# Reading a nanobody interface on TnpV, one substitution at a time

The target is the TnpV protein from Gemmiger, and the binder is a nanobody.

Target sequence: MDMTNLNGYLVPKMAMKETHRPPVGRIGLQREKFLQENHSLLYDKMLLDGTLYSDLKQTEQRYWEQVEQTITKLLVSNPAPDKNNDPLGWTAHMNSLQAQAAELAMPIVTSL

Starting nanobody, numbered sequentially along the chain: EVQLVESGGGLVQAGGSLRLSCVASGIGSSLDYAAWYRQPPGNERDWVATITPSRTRYADSVKGRFTVSRDNAKNTLYLQMNSLEPEDTATYYCWDIERFIWGQGTLVTVSS

Predicted starting complex, target first:
């Protein structure tokens, strides 16, 4: 079977008409590393099943959607100071919200 | 240094349309996971729409009227707003979810 490389994946040439498989981002790569290092048998199964890419992308989407939803909730319950009057306070507040959202979303990356 | 700059806001009559743009500049800016939020006068920021590599999501209040899209060649996120209502009056912000970067905002005023 003729194969070609697409963003680090080998794909059949007959399936290559246009690039439609976006690369795995930072969170997806973190999950891949987690699976490789901590669940190698599951990782190998997902490679053989052809389900790995879908799992990494779905994890990535769930992670970022959780971050988005958490930030939306936190902005309502913990309003930021006015950016024009207190730009340093605004930045510190937003960084804190980012850290909280990332912490709450991280179990998604390591879930089985 | 990654920056987001929104544009396209202005005054429009109810029932009208506007298209907002958010241009991302800087190395590593991809807008793969990005969102539009809005902040009505005197209120907190509300989620409007999210775009990911595989899907878009919309707040119930804008579904069917607003469309989020992305032009990767221009590194630009768009929000097409149709059938505008006075309650859509707000400062609209784009957000790079992965990098936790917000734009400066663009004001949309919908008059009756």
């Amino acid at each position: 079977m003729d194969m070609t490389n697409l963003n680090g994946y080998l794909v059949p040439k007959m399936a290559m008409k246009e690039t439609h498989r976006p690369p795995v981002g930072r969170i997806g790569l973190q999950r891949e590393k987690f699976l490789q290092e901590n669940h190698s048998l599951l990782y190998d199964k997902m490679l053989l099943d052809g389900t790995l890419y879908s799992d990494l992308k779905q994890t990535e989407q769930r992670y970022w959607e959780q971050v988005e939803q958490t930030i939306t909730k936190l902005l309502v319950s913990n309003p930021a100071p006015d950016k024009n009057n207190d730009p340093l306070g605004w930045t510190a507040h937003m960084n804190s919200l980012q850290a909280q959202a990332a912490e709450l979303a991280m179990p998604i990356v390591t879930s089985l | 240094e990654v920056q987001l700059v929104e544009s396209g806001g202005g005054l429009v009559q109810a029932g009208g349309s506007l298209r907002l743009s958010c241009v991302a500049s800087g190395i590593g800016s991809s807008l793969d996971y990005a969102a539009w939020y809005r902040q009505p006068p005197g209120n907190e920021r509300d989620w409007v729409a999210t775009i990911t590599p595989s899907r878009t999501r919309y707040a119930d209040s804008v579904k069917g009227r607003f469309t989020v899209s992305r032009d990767n060649a221009k590194n630009t996120l768009y929000l097409q707003m149709n059938s505008l209502e006075p309650e859509d009056t707000a400062t609209y912000y784009c957000w790079d979810i992965e990098r936790f970067i917000w734009g400066q905002g663009t004001l949309v005023t919908v008059s009756s």

No laboratory binding data appear here: the structures, the contacts and every change in affinity are computed predictions.

## The CDR3 loop, with a look at CDR2

What happens when a charge flips on a side chain that touches nothing? R99 sits in the binder's CDR3 with no steady contact to the target, and the substitution is R99->E. Predicted affinity rises, and E99 is carried forward into the incumbent. Yet E99 has no steady target contact either, so the contacts do not explain the gain.

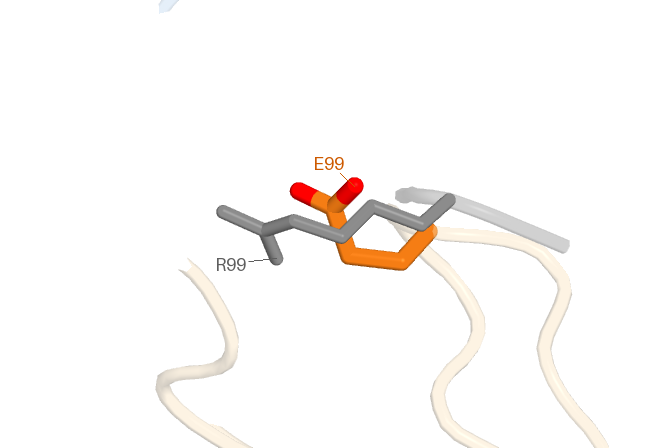
Close-up of R99->E, with the old side chain gray and the new one orange; no target residue, which would be blue, is close enough to be drawn. The close-ups each come from a single predicted structure, whose polar contacts are dashed; the description keeps to bonds found in a majority of the models.

Can two charged residues be exchanged together, one in CDR2 and one in CDR3? In the incumbent, R57 forms a salt bridge with the target's E68, and E98 packs against the target's W64. The mutant carries R57->H and E98->L. It ranks far worse, and the incumbent stays. The model settles on no reliable placement for it, so there are no new contacts to read. Histidine is mostly uncharged near neutral pH, so a weaker pairing with E68 may contribute, but the two substitutions cannot be separated.

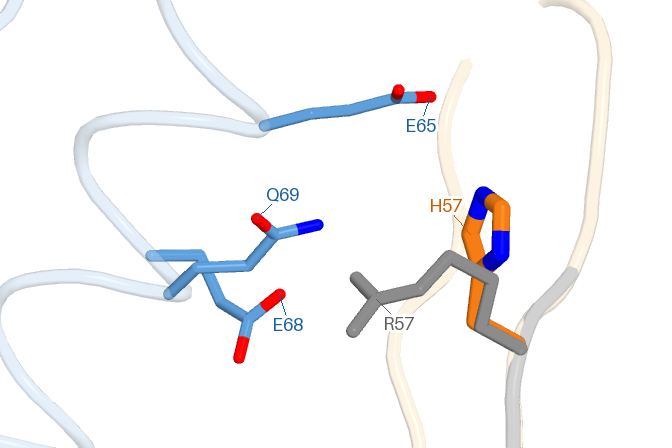
Close-up of R57->H laid onto the earlier design's pose, with the target's E65, E68 and Q69.

How much does the shape of the loop's side chains matter? I97 packs on the target's W64 and E68, while its neighbour E98 leans on W64. The substitutions are I97->V and E98->P. Predicted affinity falls, so neither is kept. V97 still reaches E68 but loses W64, probably because valine is shorter than isoleucine. P98 stays against W64, and its backbone hydrogen-bonds to the target's R26, which does not rescue the mutant.

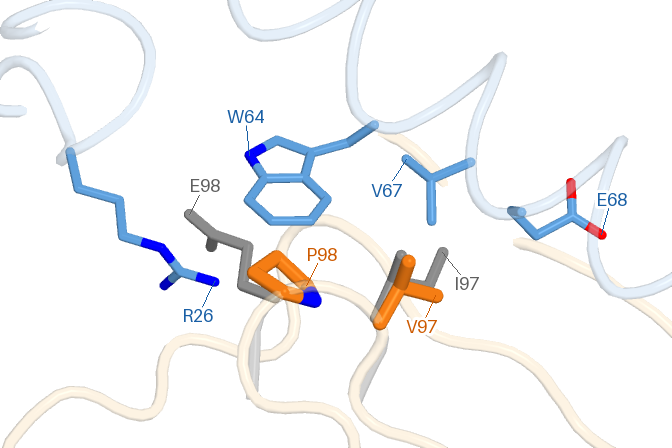
Close-up of I97->V and E98->P, with the target's R26, W64, V67 and E68.

What does a single added hydroxyl do at F100? This CDR3 ring packs on the target's I71, M94 and Q98, and the substitution is F100->Y. The mutant ranks far worse, and phenylalanine stays. No dependable placement emerges for Y100. A likely reason is that the polar hydroxyl sits poorly beside nonpolar I71 and M94.

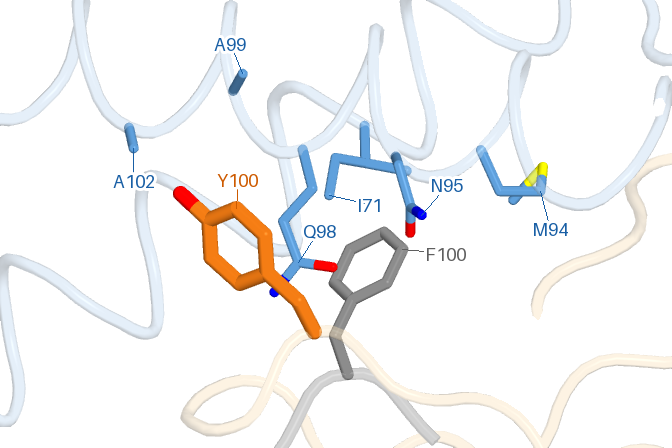
Close-up of F100->Y, with the target's I71, M94, N95, Q98, A99 and A102.

## The tip of CDR2 and its neighbours

What if two adjacent CDR2 residues both become larger and more hydrophobic? T52 packs on the target's E65, and P53 has no steady contact. The substitutions are T52->I and P53->F. Predicted affinity rises, and both join the incumbent. I52 now packs on Q61, W64 and E65, and F53 covers P22, K57 and Q61. Elsewhere, Y33 gains a hydrogen bond to E60 and I97 reaches V67, while S54 gives up its hydrogen bond to Q61. The added nonpolar surface plausibly helps, though this mutant alone cannot say which residue matters more.

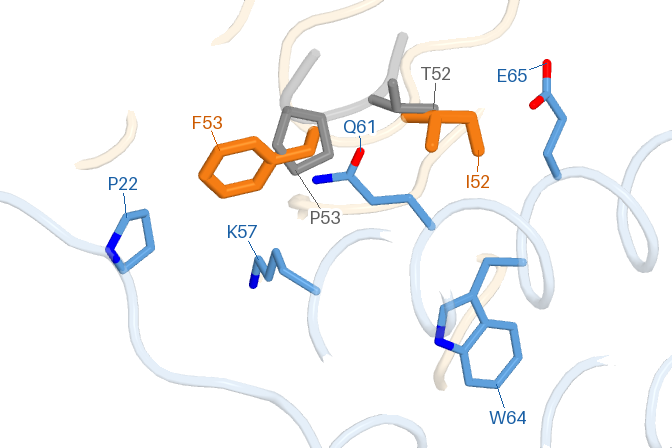
Close-up of T52->I and P53->F, with the target's P22, K57, Q61, W64 and E65.

Could Y33 lose its ring while E98 merely gets shorter? Y33, in CDR1, hydrogen-bonds to the target's E60 and packs on E60, Q61 and W64. E98 packs on W64, and its backbone hydrogen-bonds to R26. The mutant carries Y33->Q and E98->D. It ranks far worse, and the incumbent holds. D98 does form a salt bridge with R26 and keeps W64, but Q33 retains only W64, and the whole pose shifts. Losing the aromatic ring at position 33 may be the costlier change.

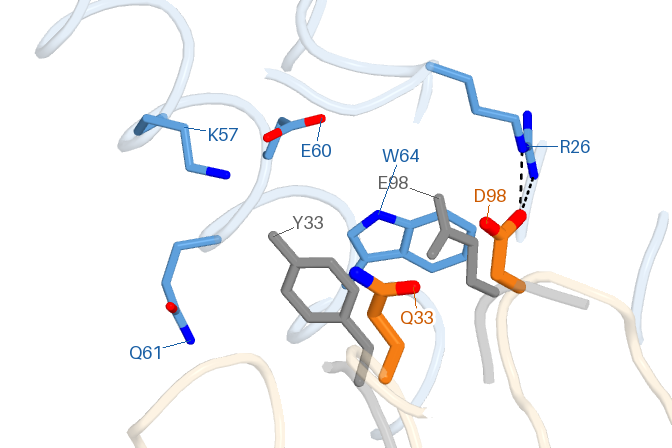
Close-up of Y33->Q and E98->D, with the target's R26, K57, E60, Q61 and W64.

What if F53 returns to proline while E98 reverses its charge? F53 packs on the target's P22, K57 and Q61, and E98 has W64 and its backbone bond to R26. The substitutions are F53->P and E98->R. Predicted affinity falls, and neither is kept. P53 reaches only Q61, and R98 keeps W64 but not R26. S54 regains its hydrogen bond to Q61, while Y33 loses E60 and I97 loses V67. Proline offers less surface than phenylalanine, and arginine brings a positive charge towards R26; either could contribute.

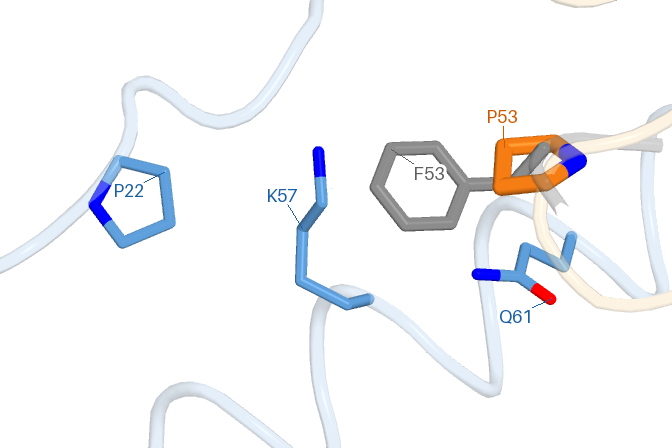
Close-up of F53->P, with the target's P22, K57 and Q61.

Suppose proline returns at 53 again, this time with a change at R55, whose salt bridge holds the target's E65. The substitutions are F53->P and R55->S; how does the pair fare? It ranks worse, so the incumbent remains. P53 only grazes Q61, and S55 finds no steady partner. S54 again bonds to Q61, but Y33's hydrogen bond to E60 and I97's contact with V67 disappear. Serine carries no charge to pair with E65, a plausible part of the loss.

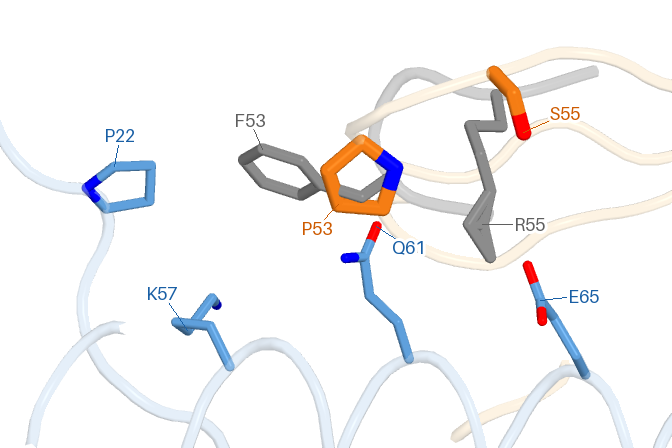
Close-up of F53->P and R55->S, with the target's P22, K57, Q61 and E65.

## CDR1 beside CDR2

Is a greasy side chain enough at position 33? Y33 bonds to the target's E60 and packs on E60, Q61 and W64; T50, in CDR2, both hydrogen-bonds to and packs on E68. The mutant carries Y33->L and T50->N. Its predicted affinity falls a long way, and both substitutions are dropped. L33 keeps only W64, and N50 keeps its hydrogen bond to E68 but not the packing. New contacts appear, including a W47 hydrogen bond to E68, but R57 loses its salt bridge there. Leucine has no hydroxyl to bond with E60, which may be part of the problem.

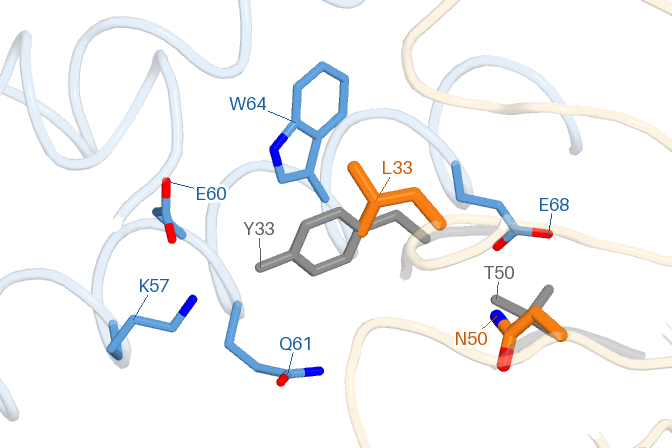
Close-up of Y33->L and T50->N, with the target's K57, E60, Q61, W64 and E68.

Would a larger ring serve at 33, alongside a more polar one at 100? Y33 has its E60, Q61 and W64 contacts, and F100 packs on the target's I71, M94 and Q98. The substitutions are Y33->W and F100->H. This mutant ranks far worse, leaving the incumbent in place. Neither new residue gets a placement worth trusting. Histidine's polarity may suit I71 and M94 badly, but nothing here isolates it from the tryptophan.

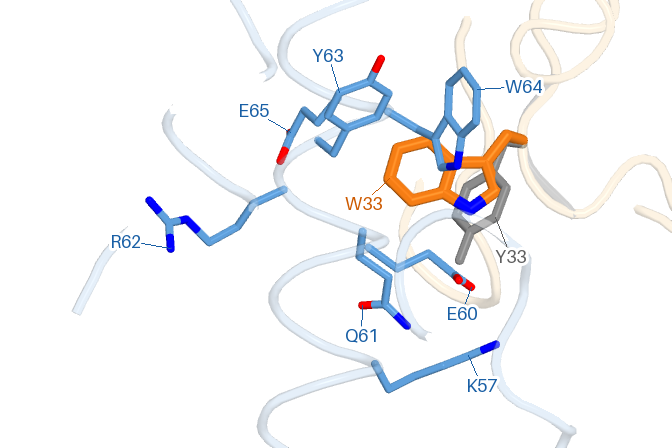
Close-up of Y33->W laid onto the earlier design's pose, with the target's K57, E60, Q61, R62, Y63, W64 and E65.

Do isoleucine and leucine behave alike at 52? I52 packs on the target's Q61, W64 and E65, and R55 has its salt bridge with E65. The mutant pairs I52->L with R55->S. Predicted affinity falls, and the incumbent is unchanged. L52 keeps W64 and E65 but loses Q61; S55 again has no steady contact. The missing charge opposite E65 is a reasonable suspect, though the leucine may share the blame.

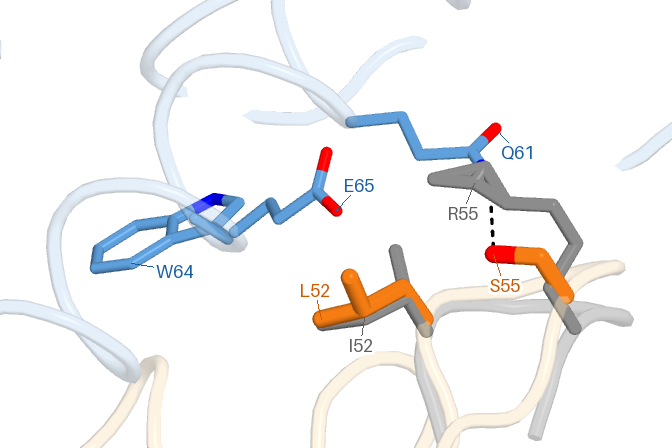
Close-up of I52->L and R55->S, with the target's Q61, W64 and E65.

## Across CDR3 and CDR2

Does W95 need its full size? This CDR3 residue packs on the target's E68 and I71, and the substitution is W95->Y. Predicted affinity holds about level, so the incumbent stays. Y95 gives up E68, keeps I71 and gains a hydrogen bond to Q98. F100 also picks up W64 and V67, while Y33 no longer packs on E60. The gains and losses may simply offset each other.

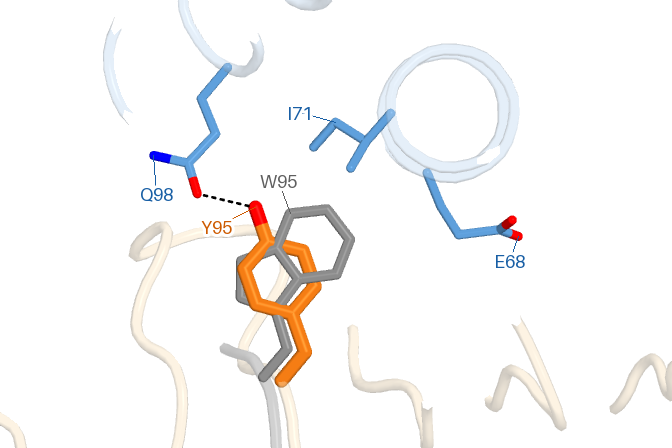
Close-up of W95->Y, with the target's E68, I71 and Q98.

Can a salt bridge replace F53's packing on P22, K57 and Q61, while F100 is trimmed from its place on I71, M94 and Q98? The substitutions are F53->E and F100->V. The mutant ranks far worse, and both are set aside. E53 does pair with the target's K57 and still packs on Q61, but it also lies near the like-charged E60. V100 keeps only Q98. Valine is smaller and has no ring, so lost packing there probably counts, though the share due to E53 is unknown.

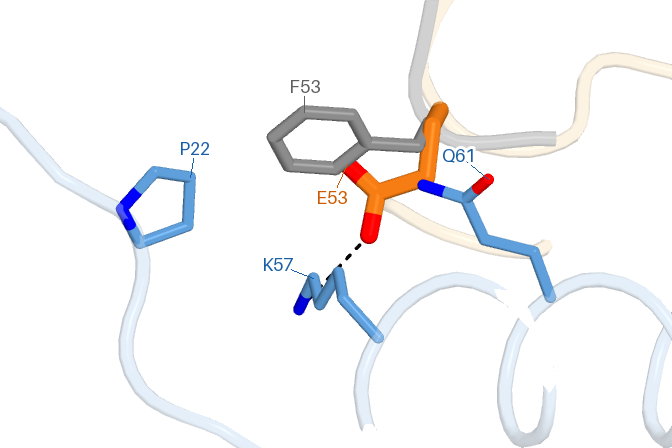
Close-up of F53->E, with the target's P22, K57 and Q61.

With F53 in place, does position 52 still need to be greasy? I52 packs on the target's Q61, W64 and E65, and the substitution is I52->T. Predicted affinity is essentially unchanged, and isoleucine remains. T52 loses W64 but hydrogen-bonds to Q61 while still packing on Q61 and E65. That polar bond may make up for the lost nonpolar contact. It also hints that F53 contributed more than I52 when the two arrived together.

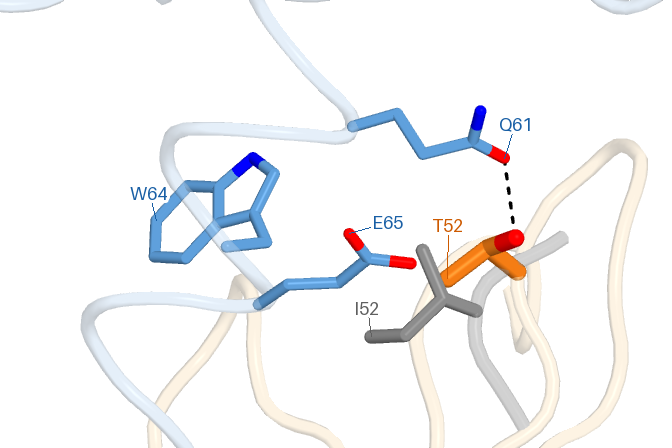
Close-up of I52->T, with the target's Q61, W64 and E65.

What remains if both aromatics facing this side of the target go? Y33 touches E60, Q61 and W64; F53 touches P22, K57 and Q61. The mutant carries Y33->I and F53->N. It ranks worse, and the incumbent keeps both rings. I33 holds only W64, and N53 makes just light contact with K57 and Q61. R55 newly packs on Q61, but I97 loses V67. Reduced aromatic surface is the simplest explanation.

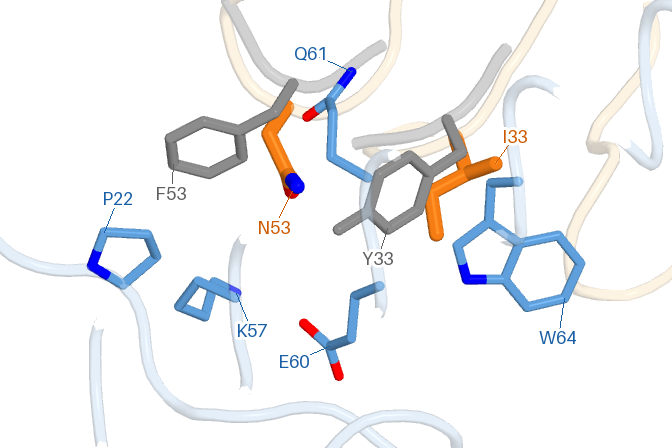
Close-up of Y33->I and F53->N, with the target's P22, K57, E60, Q61 and W64.

Can leucine stand in for two CDR3 aromatics at once? W95 packs on the target's E68 and I71, F100 on I71, M94 and Q98. The substitutions are W95->L and F100->L. Predicted affinity drops sharply, and neither is kept. L95 touches I71 and Q98 only lightly, and L100 keeps Q98 alone. Y37 and R45 gain framework contacts without rescuing the mutant. Leucine is nonpolar but lacks an aromatic ring, which may matter at 100.

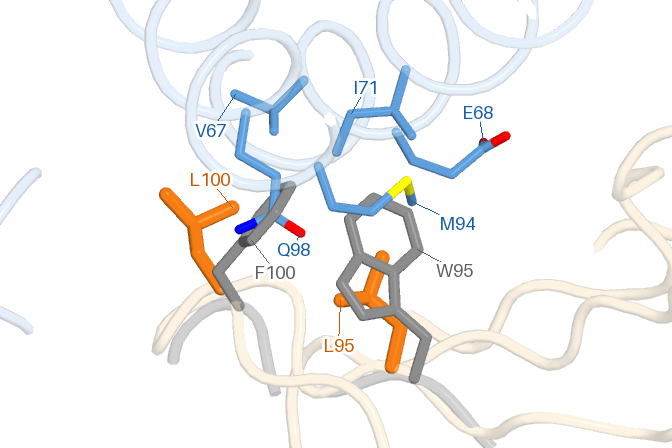
Close-up of F100->L and W95->L, with the target's V67, E68, I71, M94 and Q98.

And if leucine goes in at 95 with F100 left alone? S54, in CDR2, has no steady target contact in the incumbent, while W95 packs on E68 and I71. The substitutions are S54->L and W95->L. Predicted affinity rises, and both are carried forward. Neither leucine makes a steady contact, however. Y37 gains packing on T72, and W102 loses M94. Those contacts do not account for the improvement, and the two substitutions cannot be told apart.

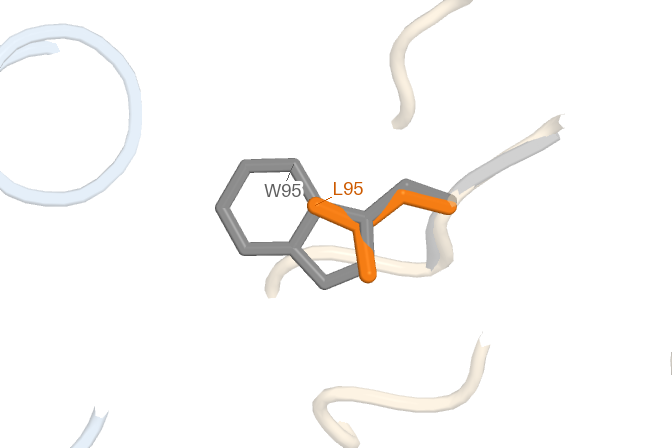
Close-up of W95->L, with the old binder laid onto the new pose; no target residue is close enough to be drawn.

How does a positive charge fare at position 100? F100 still packs on the target's I71, M94 and Q98, and the substitution is F100->R. The mutant ranks far worse, and the incumbent stands. R100 has no placement the model can support. A charged side chain is probably a poor match for nonpolar I71 and M94.

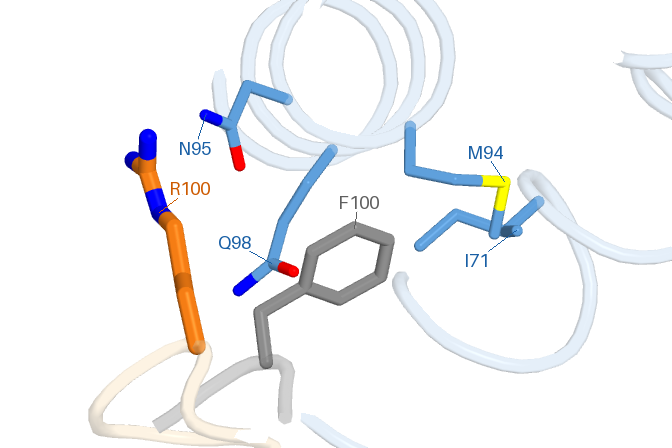
Close-up of F100->R, with the target's I71, M94, N95 and Q98.

The overall best is therefore the design carrying R99->E, T52->I, P53->F, S54->L and W95->L, which ranks far better than the start in the predictions.

Final nanobody: EVQLVESGGGLVQAGGSLRLSCVASGIGSSLDYAAWYRQPPGNERDWVATIIFLRTRYADSVKGRFTVSRDNAKNTLYLQMNSLEPEDTATYYCLDIEEFIWGQGTLVTVSS

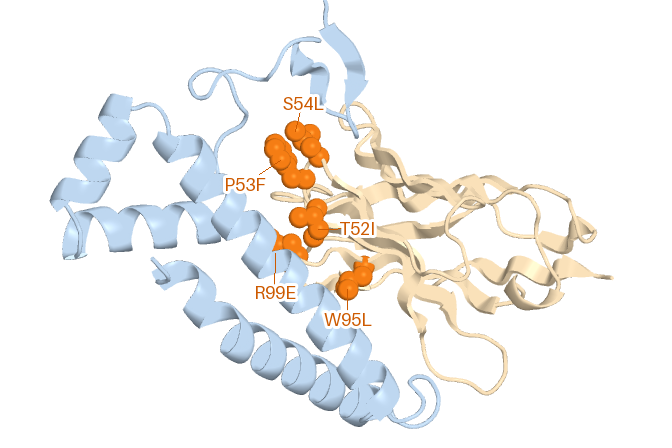
The whole final complex, with the target pale blue, the binder pale orange, and the side chains that differ from the start as orange spheres.

## What this target wants from a binder

The predictions favor phenylalanine at 100, set against the target's I71, M94 and Q98. Tyrosine and arginine each fail there alone; histidine, valine and leucine fail in company. Avoid polarity, charge or lost aromatic bulk at this position.

They also favor tyrosine at 33, where a ring and a hydroxyl meet E60, Q61 and W64, and phenylalanine at 53, over P22, K57 and Q61. Every replacement at either position ranks worse, though always alongside another substitution.

Arginines at 55 and 57 suit the acidic E65 and E68. Keeping them is the cautious choice, since their replacements were tried only in pairs. The same caution covers T50, I97 and E98.

Other positions are more forgiving. Isoleucine and threonine are about equal at 52, and tryptophan and tyrosine at 95, where leucine also appears in the best design. Finally, the gains involving positions 54, 95 and 99 come without new steady contacts from the substituted residues, a reminder that a contact list does not explain every prediction.